# Designing a minibinder against ApaG

The target is the Co2+/Mg2+ efflux protein ApaG from Gemmatimonadota.

Target sequence: MEVDLAVVADAANVSQEGKLNILGVFDTIWAREFPFRHAAMVFVLRVRADFTDQGSHQLEIRLMDADGAQLFKAEGPLKVPGGPPGRPIKPHVIMGLSGISFPRPGDYSFEVMIDEHHLKSVPLWVMAAPGPRGDYA

Starting binder sequence: DEEEDEDIELRLRIEAPADQPGELKAAIYFSNAEDEEYRQASSRAFPEPVGEEDGRRYFELVVRLR

Predicted structure:
Amino acid sequence: MEVDLAVVADAANVSQEGKLNILGVFDTIWAREFPFRHAAMVFVLRVRADFTDQGSHQLEIRLMDADGAQLFKAEGPLKVPGGPPGRPIKPHVIMGLSGISFPRPGDYSFEVMIDEHHLKSVPLWVMAAPGPRGDYA
Amino acid sequence: DEEEDEDIELRLRIEAPADQPGELKAAIYFSNAEDEEYRQASSRAFPEPVGEEDGRRYFELVVRLR
């Protein structure tokens, strides 16, 4: 199994036809003060699997800060359903995060592991924003 | 062991520091197939905490395919 798509975005859903919609992909947050609470975001993960991957797998998603400390961890079994041989199966995981506090600017990341294998690191840069007035310069 | 294992596509234990300010909410959506007849997993609302231990809060999130 491997990661087909992993992004941070403003919103995401799955259409009635089964298509993944992602709105407002971003990798940077600007904030004027810290700690900063971000109102809402989604982490979107699409996994590419085939029929030999059918069964239960251990999924782990961590949000790490710049010092390697964990702000958030989700872990547990992911059941991959069966499919016809030779056809990929692409489960979508949309994880919505509301009110996450970022204590300081820095290089944060979402880290994805499946069955003890690290598959993806998705950066999220949190920057100190200049004010609209009285800027740095 | 009654009905859960048959319908569950994703089960997550979520942990966060108990002192994380504000509200931590998580929702997970699961969709099965892209190239075949349409299938869709249901989303989950933010769960209640199931416990708190050593300065951490724990949540369980279960996504069922329907």
């Amino acid at each position: 199994m491997e990661v087909d798509l992993a992004v941070v975005a403003d919103a995401a859903n799955v259409s009635q036809e089964g298509k993944l919609n992602i709105l407002g992909v971003f990798d940077t947050i600007w904030a004027r003060e810290f700690p900063f609470r971000h109102a809402a975001m989604v982490f979107v993960l699409r996994v590419r699997a085939d029929f030999t991957d059918q069964g239960s797998h251990q999924l782990e998603i961590r949000l790490m800060d710049a010092d390697g400390a964990q702000l958030f961890k989700a872990e547990g079994p992911l059941k991959v359903p069966g499919g016809p041989p030779g056809r990929p199966i692409k489960p979508h995981v949309i994880m919505g995060l509301s009110g996450i506090s970022f204590p300081r600017p820095g290089d944060y990341s979402f880290e994805v592991m499946i069955d003890e294998h690290h598959l993806k690191s998705v950066p999220l840069w949190v920057m100190a924003a200049p004010g609209p007035r009285g800027d740095y310069a | 062991d009654e009905e859960e294992d048959e319908d569950i596509e994703l089960r997550l234990r979520i942990e966060a520091p108990a002192d994380q300010p504000g509200e931590l909410k998580a929702a997970i959506y699961f969709s099965n197939a892209e190239d075949e007849e349409y299938r869709q997993a249901s989303s989950r609302a933010f769960p209640e905490p199931v416990g708190e231990e050593d300065g951490r809060r724990y949540f369980e999130l279960v996504v069922r395919l329907r």

All structures and binding changes here are computed predictions, not laboratory measurements.

## The binder's strands and loops

The first candidate carries R13K, in strand 1 of the binder. The starting design has no reliable placement on the target, so R13 has no assignable partners. Does this candidate show higher predicted affinity than the start?

No, lower. Lysine keeps the positive charge, but the placement stays uncertain and contacts cannot explain the loss.

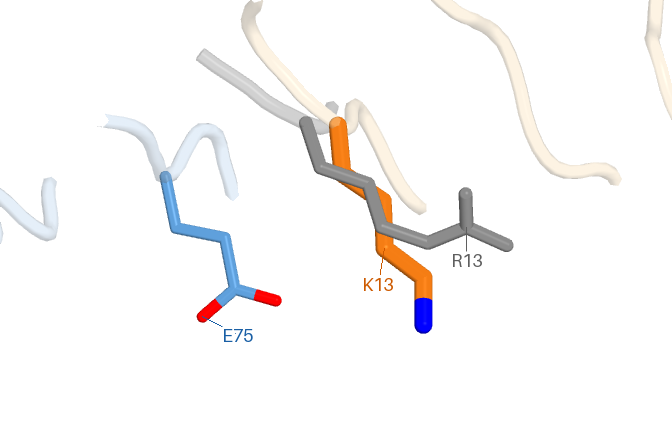
R13K near target E75, with the old side chain in gray, the new one in orange and the target in blue. These views use one predicted model apiece and draw its polar contacts as dashes; a bond that most other predictions lack is treated as absent in the text.

E36K reverses the charge of a binder loop residue whose contacts are unknown. Does it do anything to predicted binding?

Yes, it weakens it. This candidate also lacks a trustworthy position, so the loss cannot be traced to any target charge.

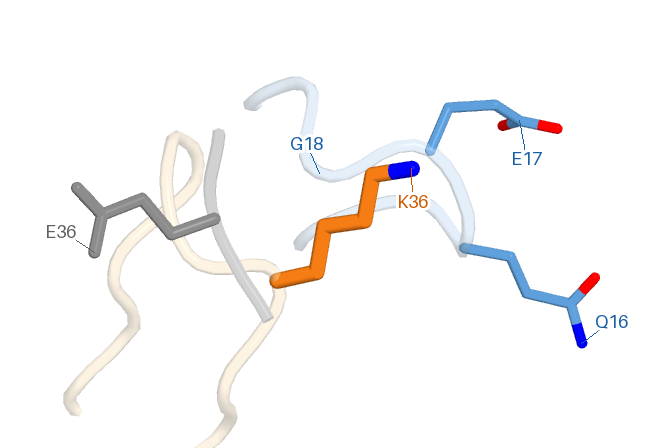
E36K with target Q16, E17 and G18, the old binder laid onto the new pose.

E23D shortens an acidic side chain in binder strand 2, again with no established partners. Does it leave modelled binding unchanged?

No, binding goes down. Aspartate generally suits strands less well than glutamate, which may matter, but the interface remains unresolved.

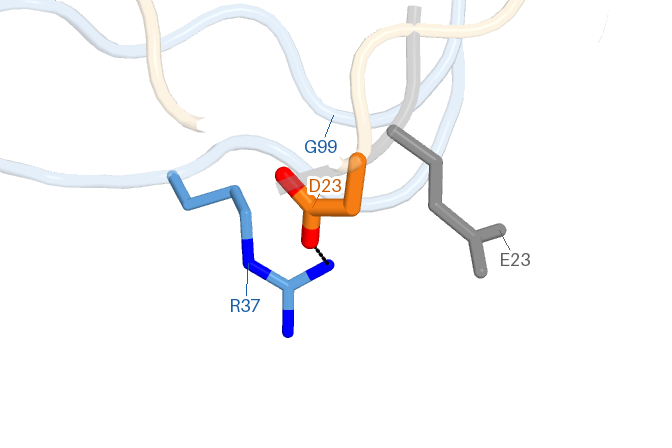
E23D with target R37 and G99.

L10I alters binder strand 1, where the leucine's neighbors on the target are still undefined. Is it predicted to be affinity-enhancing, affinity-reducing or neutral?

Affinity-reducing. Isoleucine branches closer to the backbone, but without a dependable complex the cause is unclear.

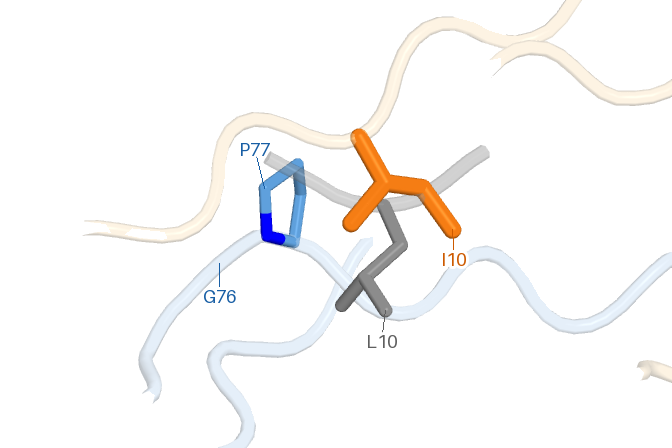
L10I with target G76 and P77, the old binder overlaid on the new pose.

E15D trims another residue of binder strand 1 with no known contacts. Does it weaken or strengthen the predicted grip?

It weakens it. No reliable contacts emerge. As with E23D, aspartate's poor fit to strands is one possibility.

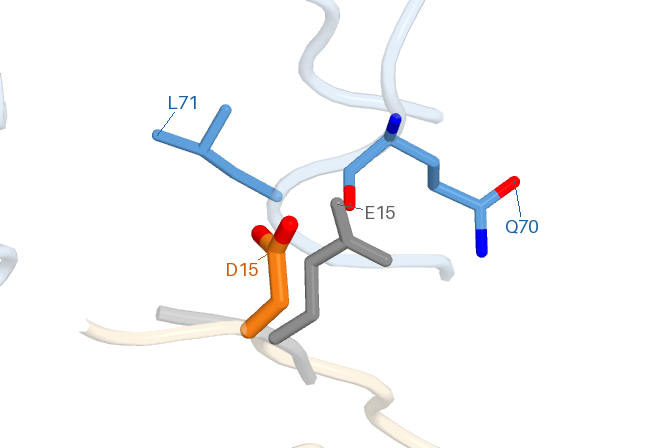
E15D with target Q70 and L71, the old binder superposed on the new pose.

I14L reshapes a hydrophobic side chain in binder strand 1, its partners likewise undetermined. Is this candidate expected to have higher affinity than the starting design?

No, lower. The docking remains too uncertain to supply a reason, and the start is still the best design so far.

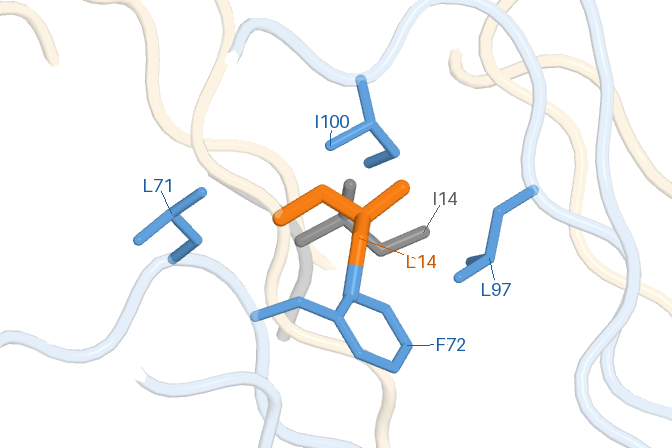
I14L with target L71, F72, L97 and I100, the old binder laid onto the new pose.

## Strands 1 and 2 and the loop joining them

Q20R adds a positive charge to the loop between these binder strands, where the glutamine has no assignable contacts. Does it affect computed binding at all?

Yes, it weakens it. The binder still finds no convincing position, which leaves the result unexplained.

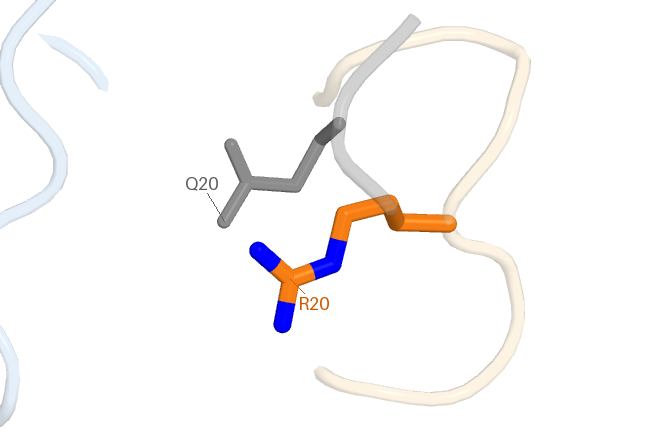
Q20R, the old binder overlaid on the new pose, with no target residue close enough to draw.

A26F puts an aromatic ring in binder strand 2, replacing an alanine with no established partners. Does predicted binding stay the same?

No, it falls. The ring may be too bulky for this site, though no reliable complex is available to show that.

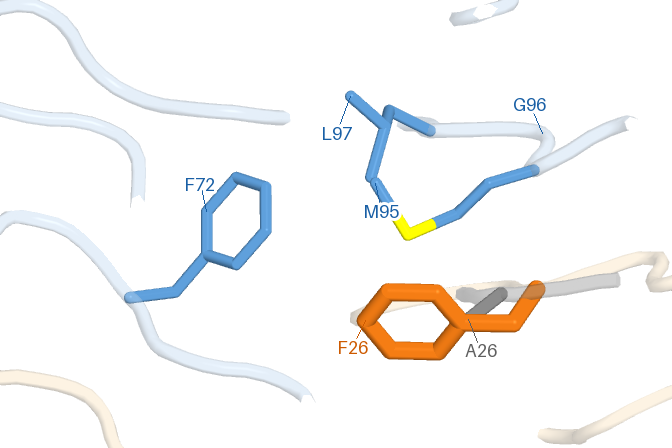
A26F with target F72, M95, G96 and L97.

G22I gives a side chain to the binder loop just before strand 2. In the starting design, the glycine's contacts are unknown. Is this substitution predicted to enhance affinity, reduce it or be neutral?

It enhances it greatly, and this becomes the best design so far. The binder now has a credible placement, with I22 resting against target F72 and I100. Isoleucine probably anchors the loop by covering hydrophobic surface that glycine cannot, and it may also limit the loop's flexibility.

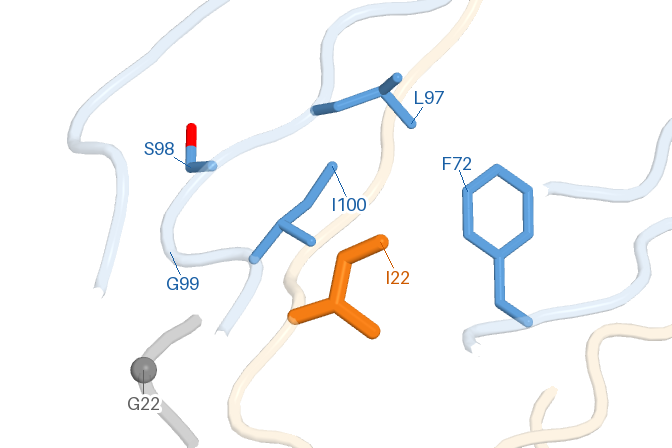
G22I with target F72, L97, S98, G99 and I100, the old binder superposed on the new pose.

The next candidate adds E9L to the G22I design. In binder strand 1, E9 forms a backbone-to-backbone hydrogen bond with target K79. Does leucine loosen or tighten the modelled grip?

It tightens it, and E9L is kept. The backbone bond persists. Elsewhere, binder F30 gains contact with target I89, binder N32 hydrogen-bonds to the backbone of target P88, and binder E34 meets target G83, while binder Y38 leaves target G18. Since position 9 gains no partner, the benefit may be indirect, with leucine steadying the strand and letting nearby parts settle.

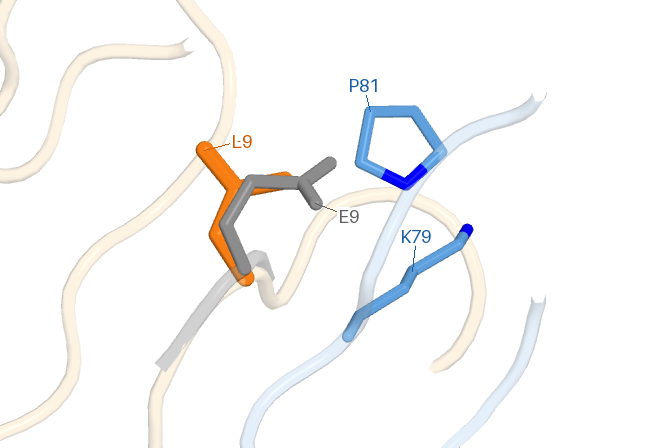
E9L with target K79 and P81.

P21A replaces a binder loop proline that lies against target R37 and S101. Does this candidate have higher predicted affinity than the best design so far?

No, lower. The backbone of A21 hydrogen-bonds to target R37, but the proline's packing disappears. Binder Q20 also loses target I100, and binder L24 loses target F72. The rigid ring probably both supplies contact surface and holds its neighbors in place.

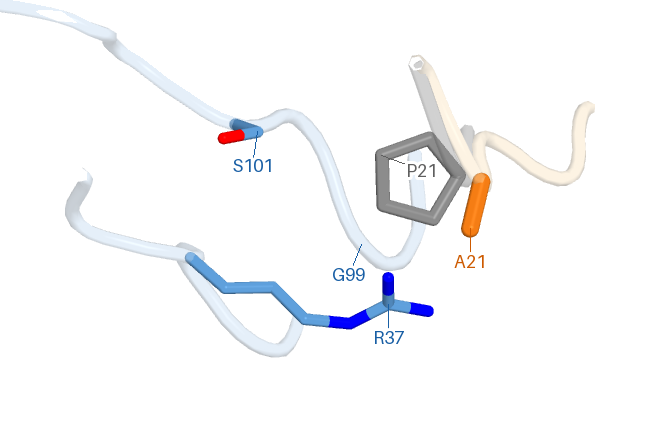
P21A with target R37, G99 and S101.

## The strand pairings and their flanking loops

N32Y changes the binder loop after strand 2, where N32 hydrogen-bonds to the backbone of target P88. Does it make any difference to predicted binding?

Yes, it weakens it. Y32 lies against target I89 but gives up the hydrogen bond. Binder I28 gains target P91, and binder Y29 trades target G18 for I94, while binder Q20 and E34 lose target I100 and G83, respectively. The short polar side chain seems to position this loop better than a bulky ring does.

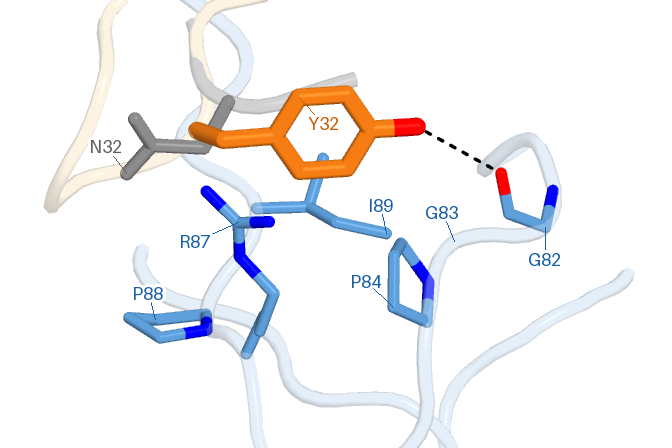
N32Y with target G82, G83, P84, R87, P88 and I89.

A27I enlarges a residue in binder strand 2 whose backbone hydrogen-bonds to that of target I94. Does it leave computed binding unchanged?

No, binding goes up, and A27I joins G22I and E9L. I27 makes the same backbone bond and gains no partner, so contacts do not explain the improvement. Isoleucine favors strand conformations and may stabilize the pairing.

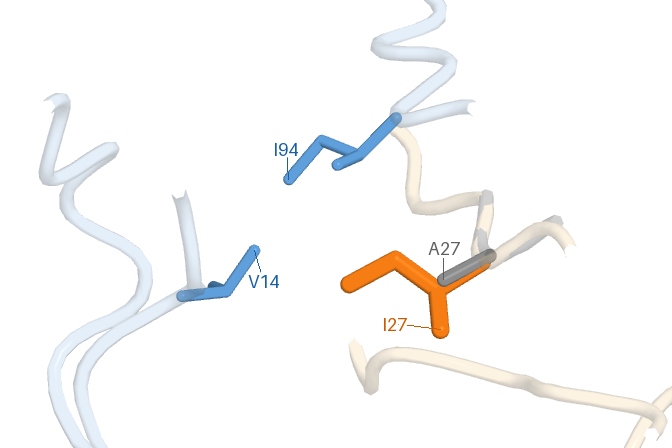
A27I with target V14 and I94.

P21L puts a larger hydrophobic residue in place of the binder proline, which still touches target R37 and S101. Is the predicted effect affinity-enhancing, affinity-reducing or neutral?

Affinity-reducing. L21 loses those partners and only grazes target S98 and G99. With alanine and leucine both falling short, proline's shape and backbone constraint probably matter more than size.

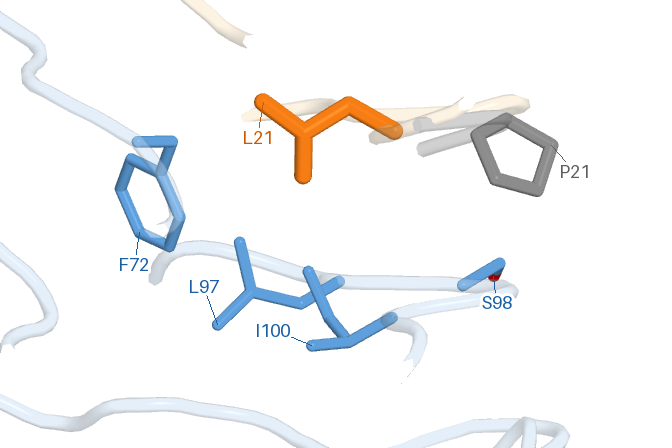
P21L with target F72, L97, S98 and I100, the old binder laid onto the new pose.

A16M lengthens a side chain in binder strand 1 that sits against target F72. Does it weaken or strengthen the expected grip?

Neither, the grip is essentially unchanged, and alanine stays. M16 still touches target F72, and binder E15 gains packing against target K73. A methyl group appears to be enough here.

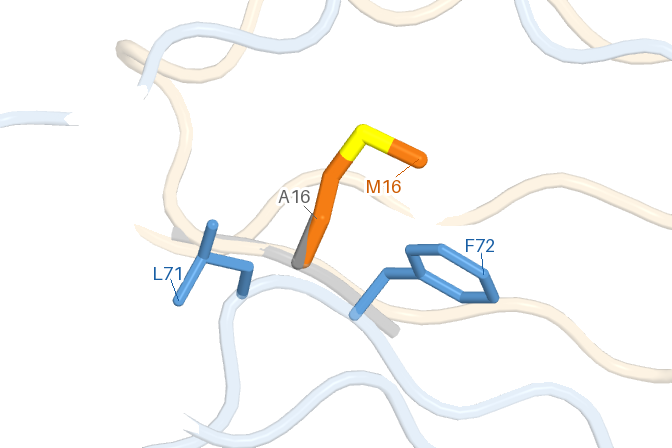
A16M with target L71 and F72.

A26V adds branching in binder strand 2, where A26 only brushes target I94 and M95. Does this candidate show higher predicted affinity than the best design so far?

No, lower. V26 makes fuller contact with target M95, yet that does not help. Phenylalanine also did worse here, albeit in the starting design, so extra bulk may crowd the interface or the binder's own fold.

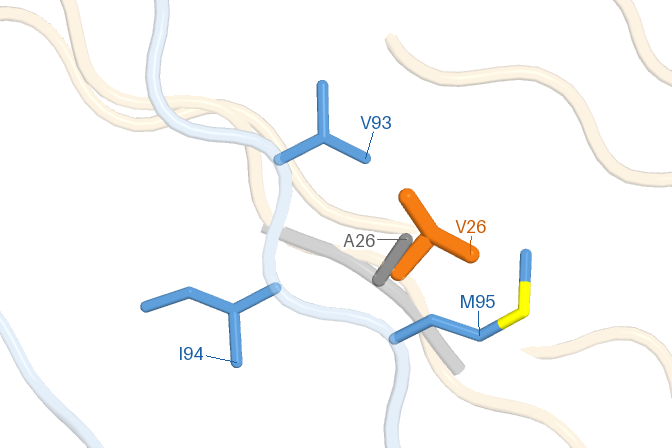
A26V with target V93, I94 and M95.

## The whole interface

The best design overall carries E9L, G22I and A27I. Its predicted binding is far better than the start's, and its interface is modelled with confidence.

Final binder sequence: DEEEDEDILLRLRIEAPADQPIELKAIIYFSNAEDEEYRQASSRAFPEPVGEEDGRRYFELVVRLR

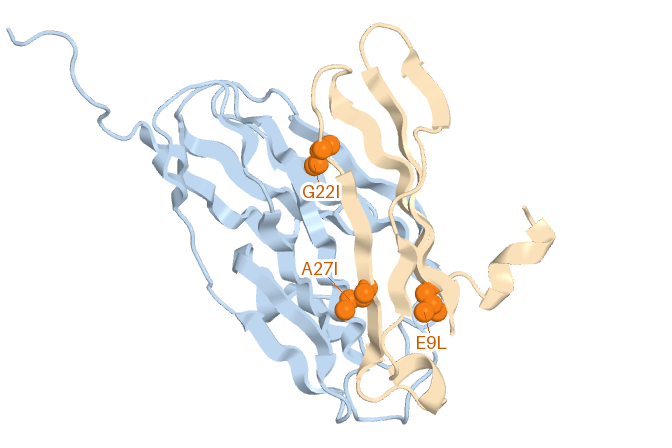
The final complex, with the target in pale blue, the binder in pale orange and the side chains that differ from the start as orange spheres.

The predictions favor a binder that pairs its strands with ApaG's through backbone hydrogen bonds. Binder L9, R11, R13 and E15 pair with target K79, P77, E75 and K73. Binder E23, K25, I27, Y29 and S31 pair with target S98, G96, I94, H92 and K90. Leucine at binder position 9 and isoleucine at 27 are preferred, perhaps because they support these strands.

The clearest predicted gain comes from a hydrophobic side chain at binder position 22, where isoleucine meets target F72 and I100. Binder A16 and L24 also touch target F72, and methionine at 16 offers no advantage. In the binder loops, the predictions favor proline at 21, against target R37 and S101, and asparagine at 32, hydrogen-bonded to target R87 and the backbone of P88.

They disfavor alanine or leucine at binder position 21, tyrosine at 32, and valine or phenylalanine in place of the small A26. The conservative swaps and charge changes R13K, E23D, L10I, E15D, I14L, E36K and Q20R are also disfavored, though that evidence comes only from designs with no reliable placement on the target.